# A nanobody against ribosomal protein uL22, one mutation at a time

Our target was uL22, a protein of the large subunit of the bacterial ribosome. The site was a mostly helical surface, where a hydrophobic patch lay beside a cluster of basic side chains.

Target sequence: MQIKAEAKYIKQGPRKVRLVADLVRPMSLAEALTTLKHLRRRAAAPVLKVLKQAVANAVNNYKLSKDSLTIQLIEVNGGPIYKRFQPVSRGRAHSIFKRTSHIKIILESRPPADKHGSKS

Starting nanobody: QGQLVESGGGLVQPGGSLRLSCADAGSTFNILYLGWYRQAPGKERELVAKIIKQSPIKYADFVKGRFTISRDNAKSTLYLQMNSLKPEDTAMYYCAKVVPKDDDDLMLYWGQGTRVTVSA

The two are predicted to dock like this:
Amino acid sequence: MQIKAEAKYIKQGPRKVRLVADLVRPMSLAEALTTLKHLRRRAAAPVLKVLKQAVANAVNNYKLSKDSLTIQLIEVNGGPIYKRFQPVSRGRAHSIFKRTSHIKIILESRPPADKHGSKS
Amino acid sequence: QGQLVESGGGLVQPGGSLRLSCADAGSTFNILYLGWYRQAPGKERELVAKIIKQSPIKYADFVKGRFTISRDNAKSTLYLQMNSLKPEDTAMYYCAKVVPKDDDDLMLYWGQGTRVTVSA
């Protein structure tokens, strides 16, 4: 069973977001969450948010155990680049080009196996 | 410039040992994350071991006590001691470093990798 979460038009360039995704993609779900929380940096925040959303979808909507979830996919695509001609040299220094990202995370669930006849 | 250079790879027989080193050429303070990753031919990169600032050291499940990550702060060097090597440990091994940048951003550095071959 696959559980998806997406965020589009994130105001962070895809290069930095991909670096963070590459760092945590090889991790277990618990390790990825811990790592992203401790980094607490701008490029890590959107990855953490989408990952938390995927976990919440699995737990709340599908009643899955968090311990049964693994990271199947973290995909980072470039979104629109907002280019503006603002010859505002008299104004404040600001970025004229804004790169955006789209993040998709897929978690995979293994059904928990029943054991030893334990019951609720 | 915060370059990472791995060394210590080579050819070893099953059951043998190797110690990988990751020299951090840059003067680095306030390191947020250090890790060893590996990538076998035809496979995806996977986490081997990590050190997160103010968190316990974590190892991938396949390590099963065979590897030890450590750091020598005086030498700015990260180590991976690998014992009881198996053919499935054959891979390119990479180190990764995350440091804070400016406001609330980060910089992620990867080494070029060192090859480990465990020949049956």
């Amino acid at each position: 069973m696959q559980i998806k979460a997406e965020a589009k038009y994130i105001k962070q360039g895809p290069r930095k977001v991909r670096l963070v995704a590459d760092l945590v993609r090889p991790m277990s779900l618990a390790e990825a969450l811990t790592t992203l929380k401790h980094l607490r940096r701008r490029a890590a925040a959107p990855v953490l948010k989408v990952l938390k959303q995927a976990v919440a979808n699995a737990v709340n909507n599908y009643k899955l155990s968090k311990d049964s979830l693994t990271i199947q996919l973290i995909e980072v695509n470039g979104g629109p680049i907002y280019k503006r001609f603002q010859p505002v040299s008299r104004g404040r220094a600001h970025s004229i080009f804004k790169r955006t990202s789209h993040i998709k995370i897929i978690l995979e669930s293994r059904p928990p196996a029943d054991k030893h006849g334990s019951k609720s | 410039q915060g370059q990472l250079v791995e060394s210590g790879g080579g050819l070893v027989q099953p059951g043998g040992s190797l110690r990988l080193s990751c020299a951090d050429a840059g003067s680095t303070f306030n390191i947020l994350y250090l890790g060893w990753y590996r990538q076998a031919p035809g496979k995806e990169r996977e986490l081997v071991a990590k050190i997160i600032k103010q968190s316990p050291i974590k190892y991938a499940d396949f390590v099963k006590g065979r590897f030890t990550i450590s750091r020598d702060n005086a030498k700015s060097t990260l180590y991976l001691q690998m014992n009881s090597l198996k053919p499935e440990d054959t891979a390119m091994y990479y180190c990764a470093k995350v440091v804070p940048k400016d406001d609330d951003d980060l910089m992620l550095y990867w080494g070029q990798g060192t090859r480990v071959t465990v020949s049956a």

Nothing here was measured: structures and outcomes alike were computed. Residues are numbered sequentially along each chain, without an antibody numbering scheme.

At the start, the binder's Y33, Y37, V98, L108 and W110 gathered around target L23. CDR2 met target E31, T35 and H38, while CDR3 ran past target K16, R41 and R42. Each trial changed the best design so far, which we will call the working design.

## Trial 1: D104L

What was modeled first was D104L in CDR3, and it appeared to impair binding. The aspartate had rested against target R42, their backbones sharing a hydrogen bond. With leucine, the binder could not be placed reliably. An acid probably suited these basic surroundings better than a hydrocarbon.

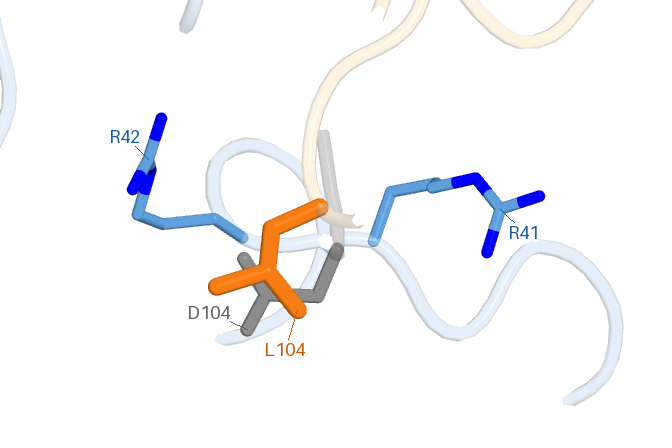
D104L beside target R41 and R42, with the old side chain gray, the new one orange and target residues blue. In every panel, a dashed line is a polar contact in that particular model; the text counts only contacts that most of the models share.

## Trial 2: P100K

Relative to the working design, P100K was predicted to strongly disfavor complex formation. This CDR3 proline had only grazed target R41, and the variant had no dependable pose. Perhaps the rigid ring mattered for shaping the loop.

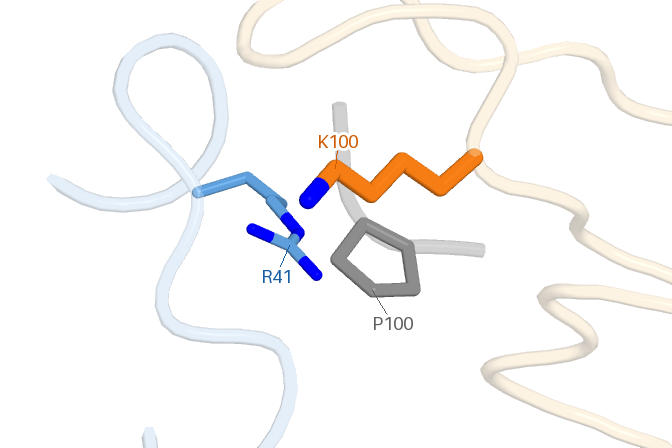
P100K with target R41.

## Trial 3: V98W

For V98W, also in CDR3, the prediction was much weaker binding. Valine had nestled against target L23 and L39. The variant's placement was uncertain, but tryptophan may simply have been too large for that space.

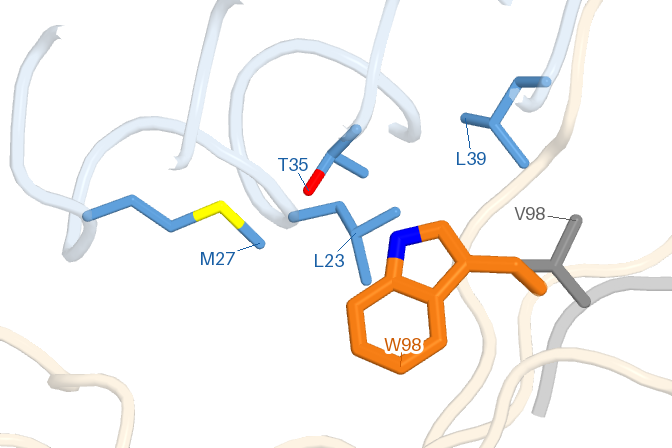
V98W laid onto the earlier pose, with target L23, M27, T35 and L39.

## Trial 4: Y33R

The Y33R variant was predicted to engage the target far less strongly than the working design. In CDR1, tyrosine had covered target L23, M27 and T35. Arginine gave no trustworthy arrangement, plausibly because a flexible, charged chain replaced a broad ring on a largely nonpolar surface.

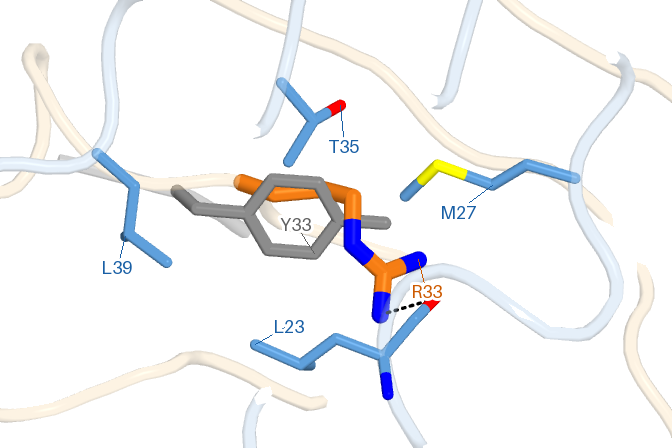
Y33R with target L23, M27, T35 and L39.

## Trial 5: L108W

Next to be modeled was L108W in CDR3, which appeared to impair binding severely. Leucine had fitted against target L19 and L23, a helical turn apart. No reliable pose emerged with tryptophan, so crowding was only a possible explanation. We still had the starting sequence as our working design.

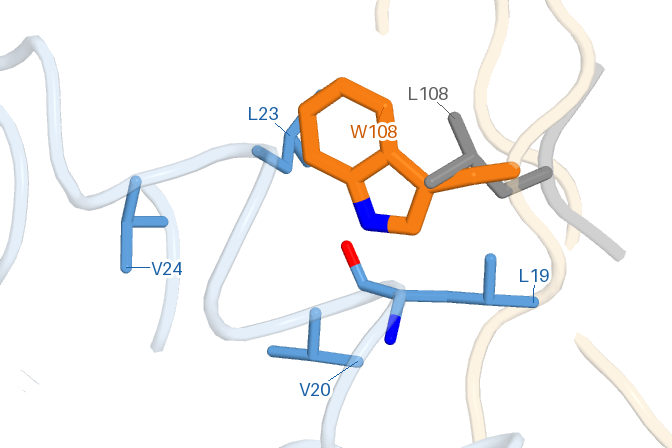
L108W laid onto the earlier pose, with target L19, V20, L23 and V24.

## Trial 6: I52L

Compared with the working design, I52L seemed to favor complex formation in the model, and it was carried forward. This CDR2 residue went from touching target T35 and H38 to touching H38 alone. The contacts did not explain the gain, though moving the side chain's branch outward may have eased the fit.

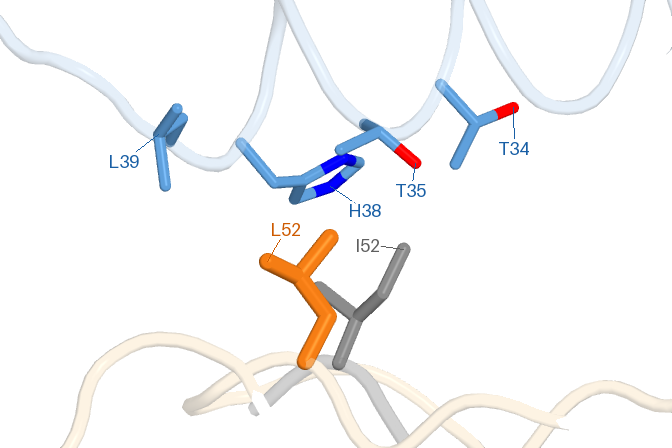
I52L with target T34, T35, H38 and L39.

## Trial 7: M107E

For M107E, the computed verdict was improved binding, and the mutation was kept. Methionine at this CDR3 position had made no lasting contact, whereas glutamate formed salt bridges with target R15 and K16. Nearby, the backbone hydrogen bond of binder D103 moved from target R41 to R42, and a salt bridge from binder D104 moved the opposite way. The likely benefit was that an idle side chain now complemented the target's positive charge.

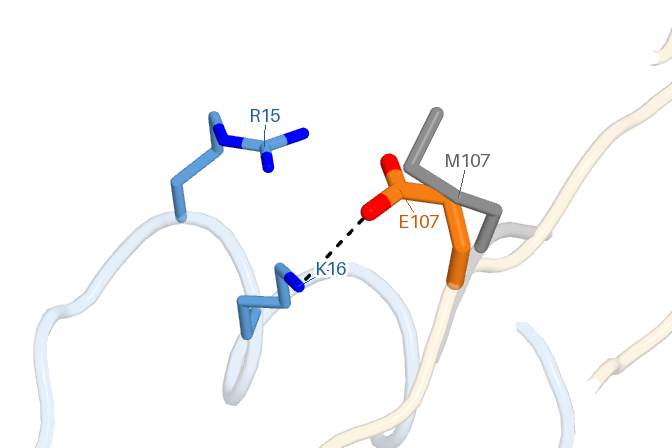
M107E with target R15 and K16.

## Trial 8: L52F

The L52F variant was computed to bind far less strongly than the working design. By now the CDR2 leucine lay against target T34 and H38; phenylalanine met T35 and H38 instead. Binder K58 gained a salt bridge to target E31, but binder K50 lost its hydrogen bond to that residue's backbone. Binder E107 and D104 also lost contacts with target R15 and R42, respectively. The larger ring may have disturbed the seating of the whole interface.

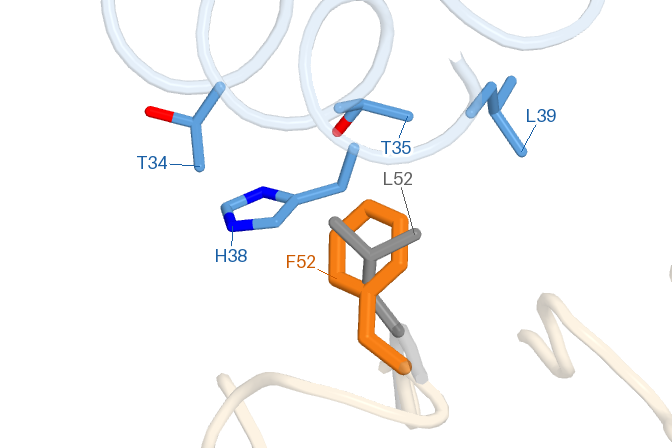
L52F with target T34, T35, H38 and L39.

## Trial 9: K58Y

Here the modeled mutation was K58Y in CDR2, and it appeared to enhance binding, so it joined the working design. Both side chains leaned on target E31, while binder D104 lost its salt bridge to target R41 and its packing against R42. Tyrosine may have offered a firmer surface, but the contacts gave no clear reason for the improvement.

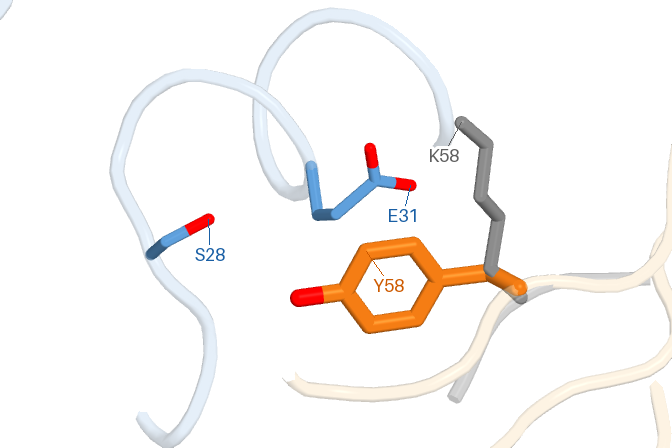
K58Y with target S28 and E31.

## Trial 10: Y33V

Against the working design, Y33V was predicted to disfavor the complex heavily. Where tyrosine had spanned target L23, M27 and T35, valine merely brushed T35 and L39. Among other changes, binder D105 lost its salt bridge to target K16. Taken with Y33R, this suggested that neither length nor hydrophobicity alone could replace the aromatic ring in CDR1.

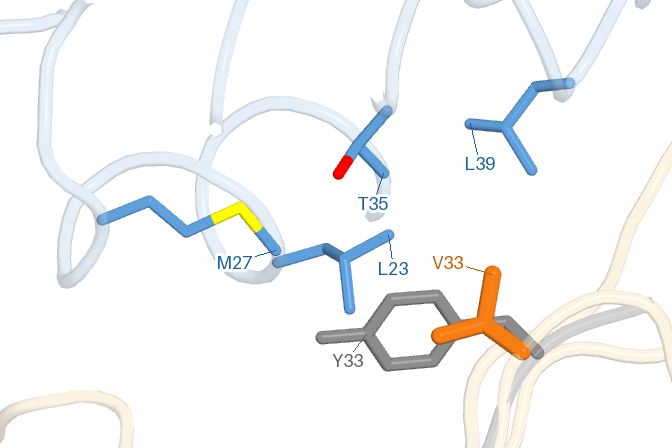
Y33V with target L23, M27, T35 and L39.

## Trial 11: L106F

With L106F, predicted binding was essentially unchanged, and leucine stayed. Phenylalanine preserved this CDR3 position's backbone hydrogen bond to target K16 and its contacts with V20 and R41, and added packing against K16 and L19. Meanwhile, binder D105 stopped resting against target K16. There seemed to be room for a ring, but touching more of the target brought no clear advantage.

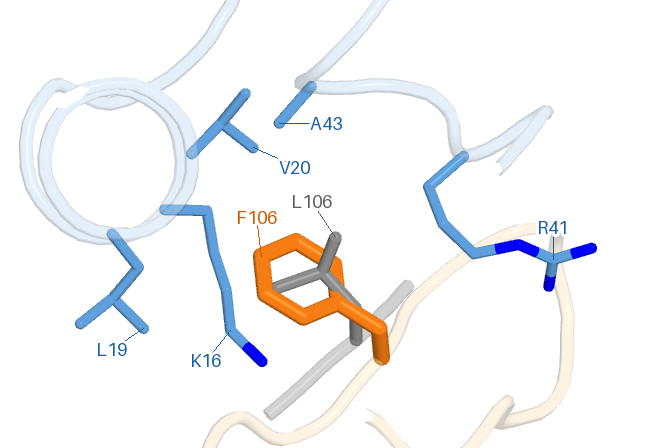
L106F with target K16, L19, V20, R41 and A43.

## Trial 12: E107Y

The E107Y variant was expected to hold the target much more weakly than the working design. The CDR3 salt bridges to target R15 and K16 disappeared, the pose shifted, and tyrosine settled against target R40. With both methionine and tyrosine faring worse than glutamate, negative charge looked like the useful property here.

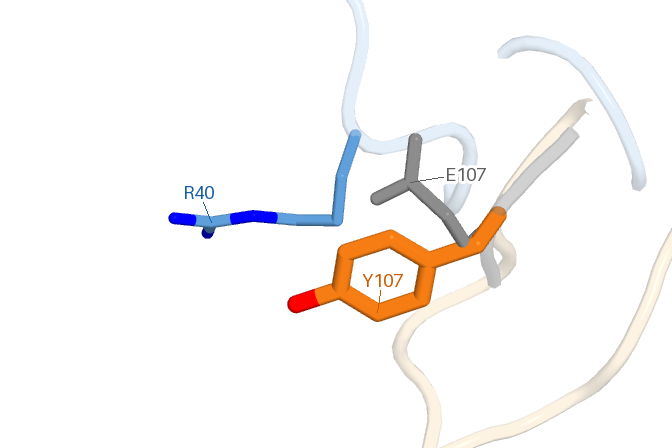
E107Y with target R40, the old binder laid onto the new pose.

## Trial 13: D105E

When D105E was modeled, it appeared to impair binding sharply. The CDR3 aspartate had lain against target K16 and formed a salt bridge with it; glutamate found no stable partner. Binder W110 gained contacts with target D22 and L23, but binder L106 parted from target V20, and binder L47 lost its backbone hydrogen bond to target P26. Since the charge was the same, the extra methylene probably spoiled the geometry.

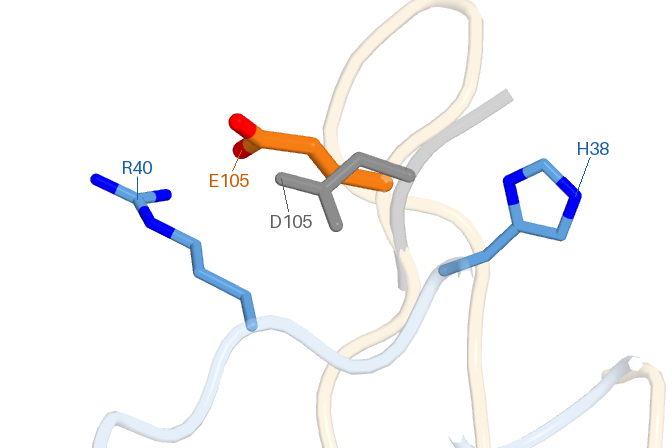
D105E with target H38 and R40, the old binder laid onto the new pose.

## Trial 14: P100W

Relative to the working design, P100W seemed to greatly disfavor the modeled complex. Proline had scarcely reached target R41, while tryptophan met target H38 in a different binding pose. Two very unlike replacements had now fared badly, which supported the idea that proline held CDR3 in shape.

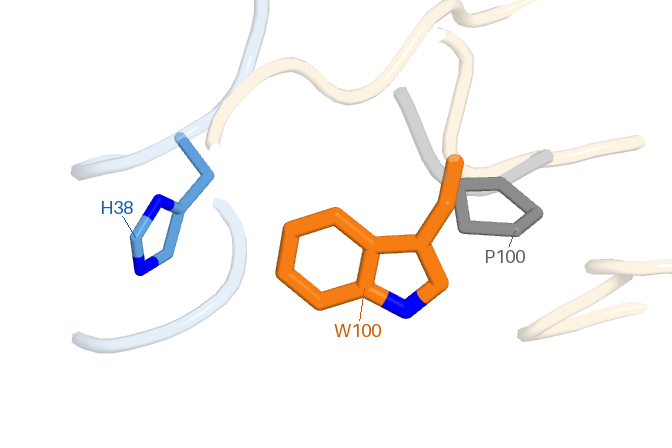
P100W with target H38, the old binder laid onto the new pose.

## Trial 15: K50R

For K50R in CDR2, the prediction was weakened binding. Lysine had combined a salt bridge to target E31 with a hydrogen bond to T35, and arginine retained only the salt bridge. Binder K101 also came close to the like charge of target K16. Lysine's compact amino group may have been better placed to serve both E31 and T35.

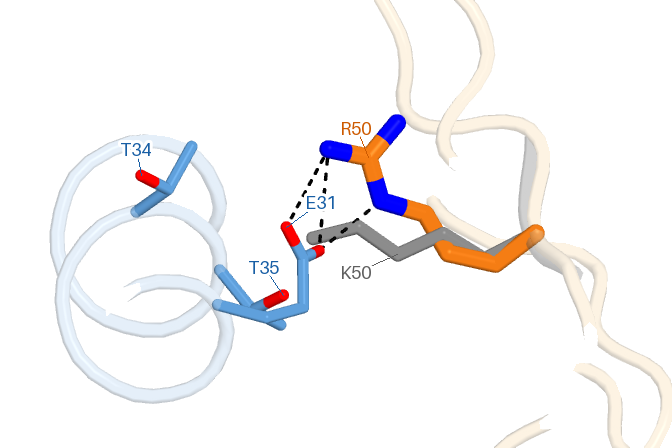
K50R with target E31, T34 and T35.

## Trial 16: K101L

The K101L variant was predicted to engage the target about as strongly as the working design, and it was not adopted. Lysine had skimmed target R41, and leucine made only glancing contact with K16 and R41. Binder D104 regained a salt bridge to target R41, while binder R45 lost touch with target P26. This CDR3 side chain apparently contributed little either way.

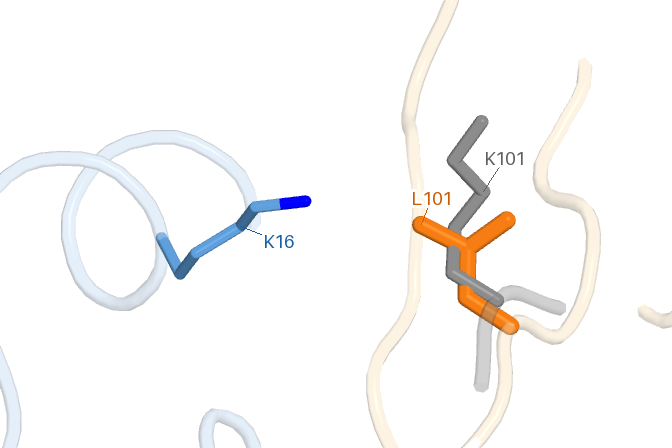
K101L with target K16.

## What this target wants from a binder

The best design overall was I52L/K58Y/M107E. It ranked far above the start in predicted binding, with a confidently modeled interface.

Final sequence: QGQLVESGGGLVQPGGSLRLSCADAGSTFNILYLGWYRQAPGKERELVAKILKQSPIYYADFVKGRFTISRDNAKSTLYLQMNSLKPEDTAMYYCAKVVPKDDDDLELYWGQGTRVTVSA

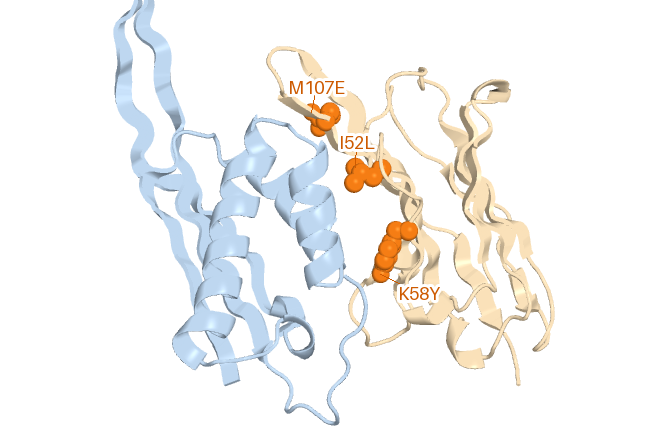
The whole final complex, with the target pale blue, the binder pale orange and side chains that differ from the start as orange spheres.

So what should we take away? Over the hydrophobic patch around target L23, the predictions favored closely sized binder side chains: an aromatic Y33, a small V98 and an aliphatic L108. The binder's framework residues Y37, R45 and L47 extended that surface around target P26. Along the target helix from E31 to H38, the preferred binder residues were lysine at 50, leucine at 52 and tyrosine at 58.

Facing target R15, K16, R41 and R42, the predictions favored an acidic CDR3, with aspartate at 104 and 105, glutamate at 107, and proline retained at 100. Binder position 106 accepted leucine or phenylalanine, and 101 lysine or leucine. The predictions argued against bulky aromatics at 52, 98 and 108, against giving up the ring at 33 or the acids at 104 and 107, and against assuming that a swap is harmless because it preserves charge, as at 50 and 105.